The target is a winged helix-turn-helix transcriptional regulator from Campylobacterales.

Target sequence: MEKLVQTAKILSDINRVKILGLMQREKELCVCEICDTLKLSQPLVSRHLKQMREADLVETSQSGKWVIYKLKPNNTIDCFLKELQKSIQELPQIISCQKI

Starting nanobody, numbered sequentially along the chain: EVQLVESGGGLVQAGESLRLSCAASGSDLSISRWGWYRQPPGKQREGVAAIRYSGITEYAESVKGRFAISKANAKNTVYLQMNSLRPEDTAVYYCKVWSRGREYWGQGTQVTVSS

A model of the two together, with the target as the first chain:
Amino acid sequence: MEKLVQTAKILSDINRVKILGLMQREKELCVCEICDTLKLSQPLVSRHLKQMREADLVETSQSGKWVIYKLKPNNTIDCFLKELQKSIQELPQIISCQKI
Amino acid sequence: EVQLVESGGGLVQAGESLRLSCAASGSDLSISRWGWYRQPPGKQREGVAAIRYSGITEYAESVKGRFAISKANAKNTVYLQMNSLRPEDTAVYYCKVWSRGREYWGQGTQVTVSS
């Protein structure tokens, strides 16, 4: 019961839902790509990502000097992600910070 | 883990074309981005082209209009079509993938362009 409420609270914010959608579409993102693409400040995005990580919705890894975020497998949100998939093309085209 | 095998390199004359391939194999392949890099003789490795899972491409300025990156998701394979080759394109070409938050490199394939 408590885990469902925590997940619902995370999913109740439009910016966190947009971040989930970008991760579903792109598979992996860094903080700067999220900031530039959604036109959000880095402190705000970092706070959202921390909340999402603490709720077991995203995980991190290191790629060179970059911290990379991706969706963590989570059965609780599978149906939500399927519904979100229908709208991911409405999200802005990614602005890449990790240049070639 | 992810293993990469590049192929398609060789010796060609200026103005000719080559197509490089890079096949990924291993368990739990979840590739978010593919890239081609090259190391010219006596120089540092430099980026050539990349393609994201979504299909968005990026090219080094020196190869725009001549090189095209593409992928075949069903085959876990990325390609680099290199047209109008020049002697300055001579390099060892490396495939790189980003998978599950890690970077994997191929062993490289030699491309030599003679005048």
């Amino acid at each position: 019961m408590e885990k469902l409420v925590q997940t619902a609270k995370i999913l109740s914010d439009i910016n966190r839902v947009k971040i989930l959608g970008l991760m579903q579409r792109e598979k992996e993102l860094c903080v700067c790509e999220i900031c530039d693409t959604l036109k959000l400040s880095q402190p705000l995005v970092s706070r959202h990502l921390k909340q999402m990580r603490e709720a077991d919705l995203v995980e991190t890894s290191q790629s060179g000097k970059w911290v990379i975020y991706k969706l963590k497998p989570n059965n609780t949100i599978d149906c939500f992600l399927k519904e979100l998939q229908k709208s991911i093309q409405e999200l802005p085209q990614i602005i890449s910070c990790q240049k070639i | 883990e992810v293993q990469l095998v590049e192929s398609g390199g060789g010796l060609v004359q200026a103005g000719e074309s080559l197509r490089l391939s890079c096949a990924a194999s291993g368990s739990d392949l979840s590739i978010s981005r593919w890239g081609w890099y090259r190391q010219p003789p006596g120089k540092q490795r430099e980026g050539v082209a990349a393609i994201r899972y979504s299909g968005i491409t990026e090219y080094a300025e020196s190869v725009k209009g001549r090189f095209a990156i593409s992928k075949a998701n069903a085959k876990n394979t990325v390609y680099l079509q290199m047209n109008s080759l020049r002697p300055e394109d001579t390099a060892v070409y490396y495939c790189k993938v980003w998978s599950r938050g890690r970077e994997y490199w191929g062993q490289g394939t030699q491309v030599t362009v003679s005048s």

All structures and binding changes here come from computational prediction, not from lab measurement.

## R52S

Bottom line on R52S: poorer predicted binding. The swap trades a long, positive CDR2 side chain for a short, neutral one. Neither design docks convincingly, so contacts cannot explain the loss, and the starting nanobody stays the running best.

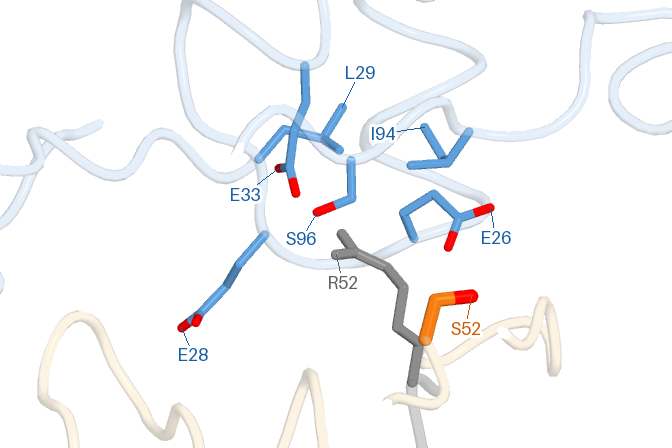
R52S, with the old side chain gray, the new one orange, and target residues including E28, E33 and S96 blue. Only one of the repeated predictions is pictured each time, with dashes for its possible hydrogen bonds; only those that persist from model to model count as bonds in the text.

## R33G

In the R33G variant, predicted recognition of the target is poorer. Glycine removes this CDR1 side chain and loosens the backbone, but without a reliable pose for either design the cause is unclear.

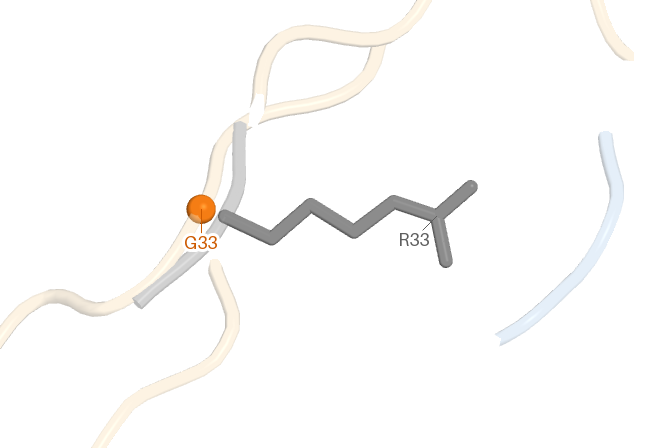
R33G, with the old binder laid onto the new pose and no target residue near enough to draw.

## R33K

Consider R33K. Relative to the running best, predicted affinity is lowered. Lysine keeps the positive charge, which suggests that charge alone cannot replace arginine here, though both poses are uncertain.

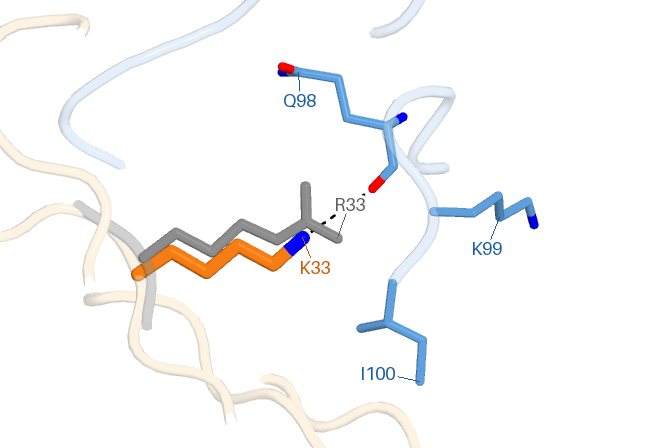
R33K beside target Q98, K99 and I100.

## I56A

Bottom line on I56A: improved predicted binding. The nanobody now takes a well-defined pose, yet its A56 in CDR2 makes no consistent target contact. Removing bulk may let the loop settle, although the contacts do not show this. I56A is carried forward.

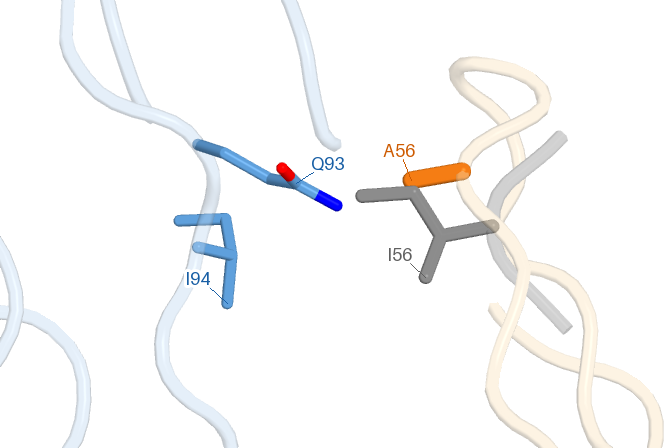
I56A beside target Q93 and I94.

## R100F

In the R100F variant, modelled recognition is far poorer. In the running best, the backbone of R100 in CDR3 hydrogen-bonds to target E28. With an aromatic ring replacing the flexible, charged chain, the nanobody can no longer be placed reliably, so R100 stays.

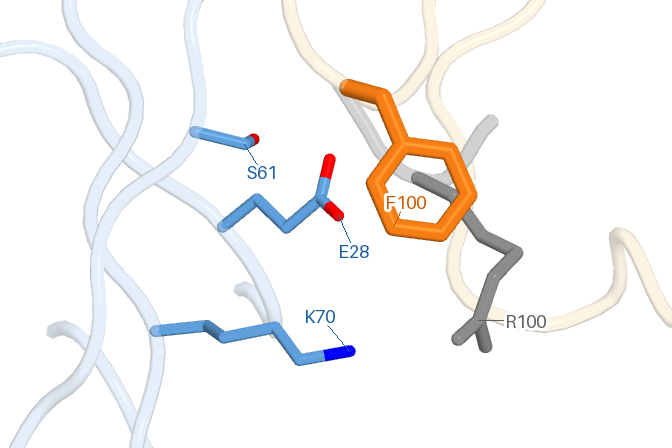
R100F laid onto the earlier pose, beside target E28, S61 and K70.

## E58Q

Consider E58Q. Expected affinity is essentially neither raised nor lowered. Binder E58 in CDR2 rests against target I100 and hydrogen-bonds to its backbone. Glutamine instead bonds to the backbone of target Q98 and lies against S96 and I100. Binder R52 gains a bond to the target E28 backbone, while binder R33 loses its bond to the target Q98 backbone. These trades may cancel, and the swap is not kept.

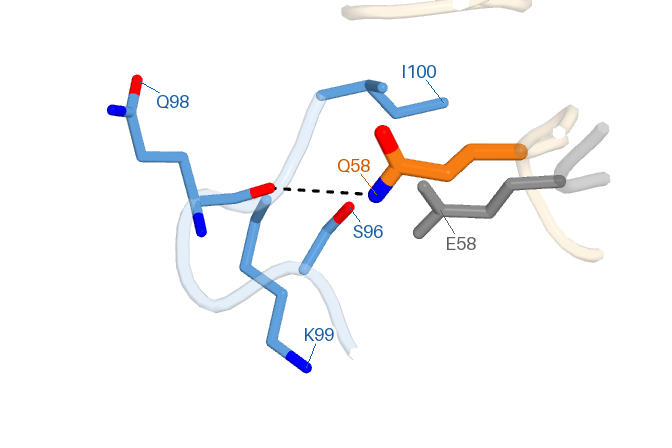
E58Q beside target S96, Q98, K99 and I100.

## R100I

Bottom line on R100I: poorer computed binding. Isoleucine keeps the backbone bond to target E28 and adds packing against E28, S61 and I68. Binder R33 gives up the target Q98 backbone for a salt bridge with target E33. The contacts do not clearly explain the decline, and the swap is dropped.

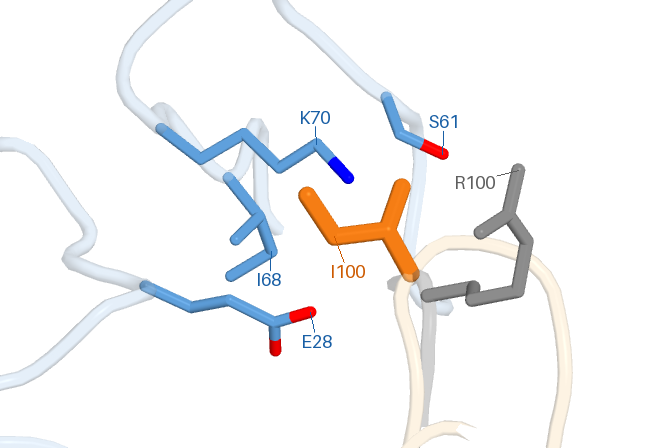
R100I beside target E28, S61, I68 and K70.

## S30G+I31T+R52K

In the S30G+I31T+R52K variant, predicted recognition is far poorer, and the pose becomes uncertain. In the running best, binder S30 and I31 only graze target K27, whereas binder R52 forms a salt bridge with target E33, lies against I94 and hydrogen-bonds to S96. Losing arginine's broad bonding group is the likeliest cause, but the swaps are not separated.

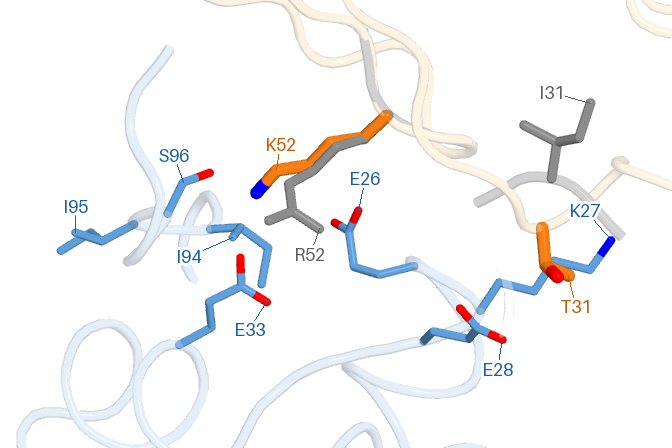
R52K and I31T laid onto the earlier pose, near target K27, E33, I94 and S96.

## Y59K

Consider Y59K. Predicted affinity is about level with the running best. Binder Y59 in CDR2 just brushes target I100, and lysine finds no lasting partner, as fits a position at the rim of the interface. Y59 stays.

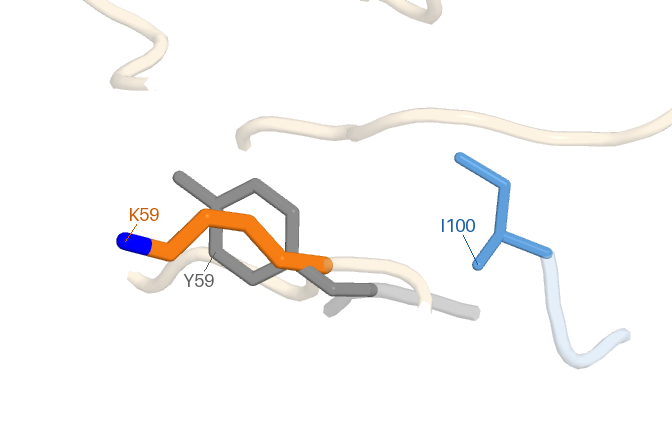
Y59K beside target I100.

## R100Y

Bottom line on R100Y: much poorer predicted binding. The pose in which binder R100 bonds to target E28 gives way to an uncertain one. As with phenylalanine, the running best seems to accommodate a ring here poorly.

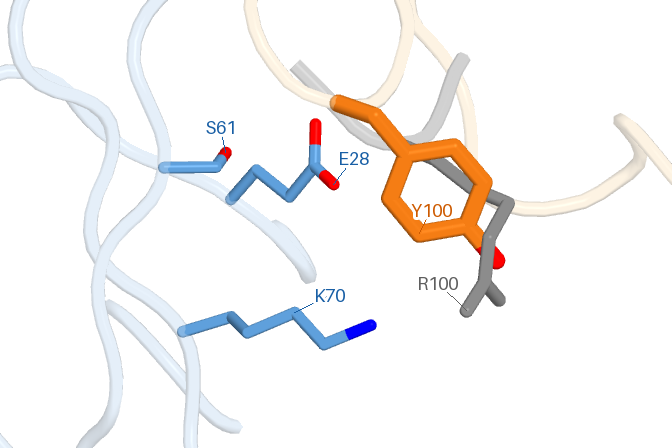
R100Y laid onto the earlier pose, beside target E28, S61 and K70.

## R33T

In the R33T variant, computed recognition is far poorer. Binder R33 hydrogen-bonds to the backbone of target Q98, and with threonine no dependable pose remains. Since glycine and lysine also fare worse, the position probably needs both the reach and the hydrogen-bond donors of arginine.

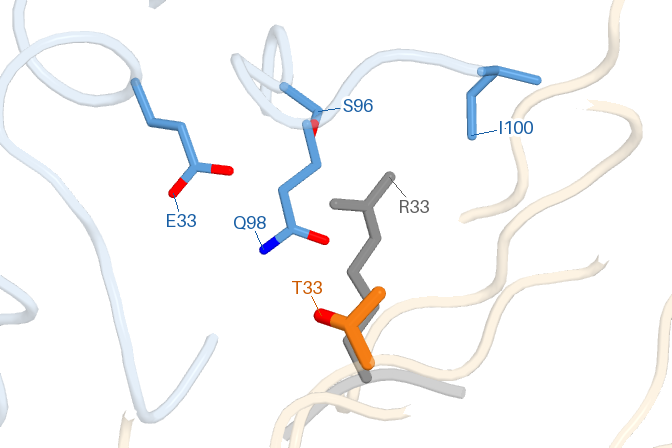
R33T beside target E33, S96, Q98 and I100.

## Y53N+E58Q+W98Q

Consider Y53N+E58Q+W98Q. Relative to the running best, predicted affinity is raised. Where binder Y53 leans on target K27, the smaller asparagine hydrogen-bonds to the target R25 backbone and fits against E26 and K27. Binder position 58 moves its bond from the backbone of target I100 to that of target Q98. In CDR3, W98 hardly reaches target Q98, but its glutamine replacement hydrogen-bonds to it. Binder R52 also gains a bond to the target E28 backbone.

Amides both donate and accept hydrogen bonds, which plausibly suits this polar surface. E58Q alone makes little difference, and no single swap can take the credit. All three are carried forward.

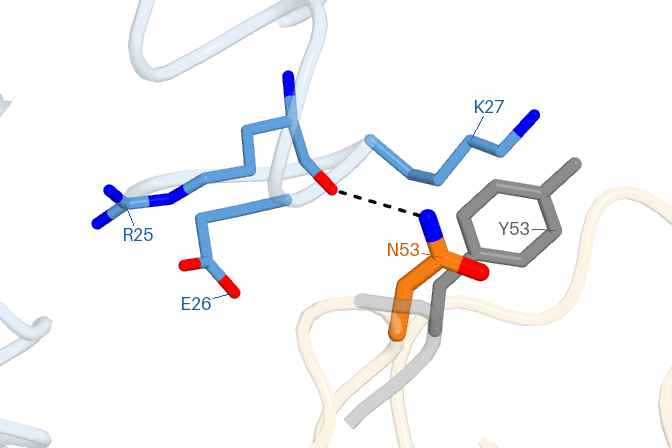
Y53N beside target R25, E26 and K27.

## R100F revisited

Bottom line on R100F this time: improved predicted binding. In the running best, R100 sits close to target K70, another positive charge. Phenylalanine removes that pairing and settles against target E59, T60, S61, I68 and K70, while its backbone bonds to S61 as well as E28. Binder R33 gains a hydrogen bond to target Q98, and the binder S54 backbone gains one to target E26. Binder R52 loses a salt bridge with target E26, and binder G101 loses a backbone bond to target E28.

The same swap fares far worse before Y53N+E58Q+W98Q, so the benefit of the ring apparently depends on one or more of those changes. R100F joins the running best.

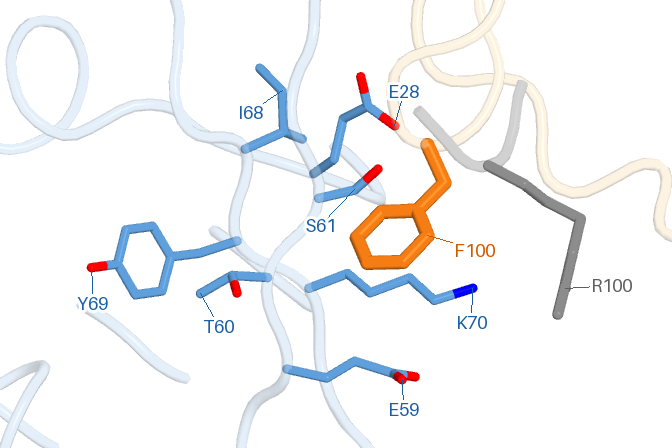
R100F beside target E28, E59, T60, S61, I68 and K70.

## A56T+Q98E+F100M

In the A56T+Q98E+F100M variant, modelled recognition is far poorer. Binder T56 sits more snugly against target Q93 and I94 than alanine does, but binder E98 loses the hydrogen bond to target Q98. Methionine keeps the backbone bond to target E28 while losing the bond to S61 and the ring's packing. The neighbouring contact changes that came with F100 also reverse. Losing the ring is a plausible cause, though any of the swaps may contribute, and none is kept.

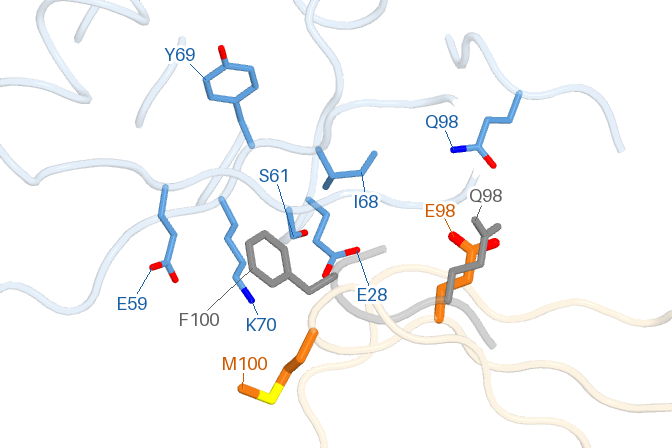
F100M and Q98E near target E28, S61, I68, K70 and Q98.

## S54Y

Consider S54Y. Expected affinity is sharply lowered. Binder S54 in CDR2 touches target R25 and bonds to E26 through both backbone and side chain. Tyrosine retains only the R25 contact, and binder R52 loses its hold on target I94 and S96. The bulky ring probably displaces the loop, so S54 stays.

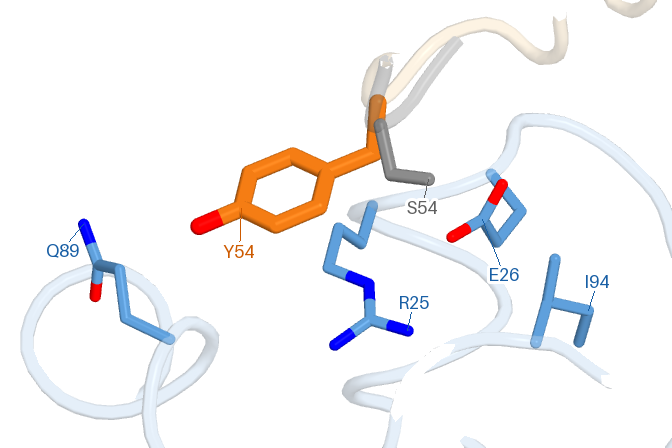
S54Y beside target R25, E26, Q89 and I94.

## S30Y+R52N+Y59T

Bottom line on S30Y+R52N+Y59T: much poorer predicted binding, with no trustworthy pose. Binder S30 and Y59 only skim the target, while binder R52 links target E28, E33, I94 and S96. Short, neutral asparagine cannot form the salt bridge, making R52N the main suspect, though it is not tested alone.

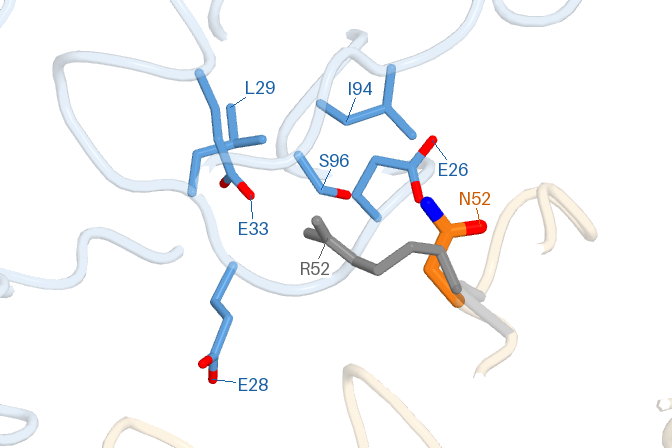
R52N laid onto the earlier pose, beside target E28, E33, I94 and S96.

## What the target wants

The best design carries Y53N+I56A+E58Q+W98Q+R100F. It has a confidently modelled interface and is predicted to bind far better than the start.

Final sequence: EVQLVESGGGLVQAGESLRLSCAASGSDLSISRWGWYRQPPGKQREGVAAIRNSGATQYAESVKGRFAISKANAKNTVYLQMNSLRPEDTAVYYCKVQSFGREYWGQGTQVTVSS

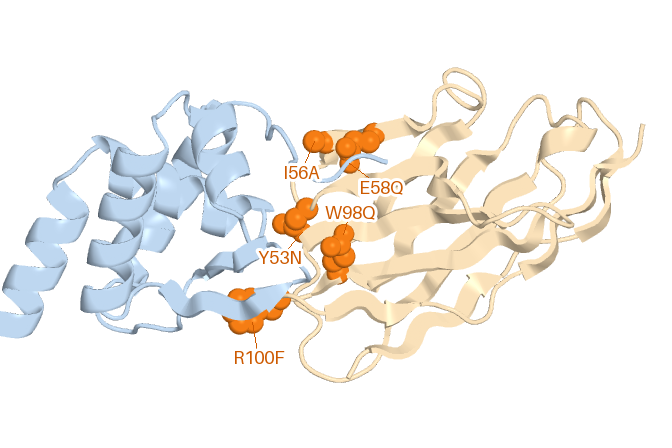
The final complex, with the target pale blue, the binder pale orange and the changed side chains as orange spheres.

The predictions favor arginine at binder positions 52 and 33, the first to bridge target E28, E33, I94 and S96, the second to reach target Q98. Around them they favor neutral polar side chains: binder S32 against target E28, compact N53 and S54 along target R25 to K27, and glutamines at binder 58 and 98 facing target Q98. Alanine is preferred to isoleucine at binder 56. Phenylalanine at binder 100 covers the target strands around S61, I68 and K70, but helps only in the design that already has the three amide swaps.

The predictions argue against replacing either arginine, even with lysine, and against bulk at binder 54. Isoleucine and tyrosine at binder 100 are disfavored too, though they are tried only before the amide swaps, where phenylalanine also does poorly.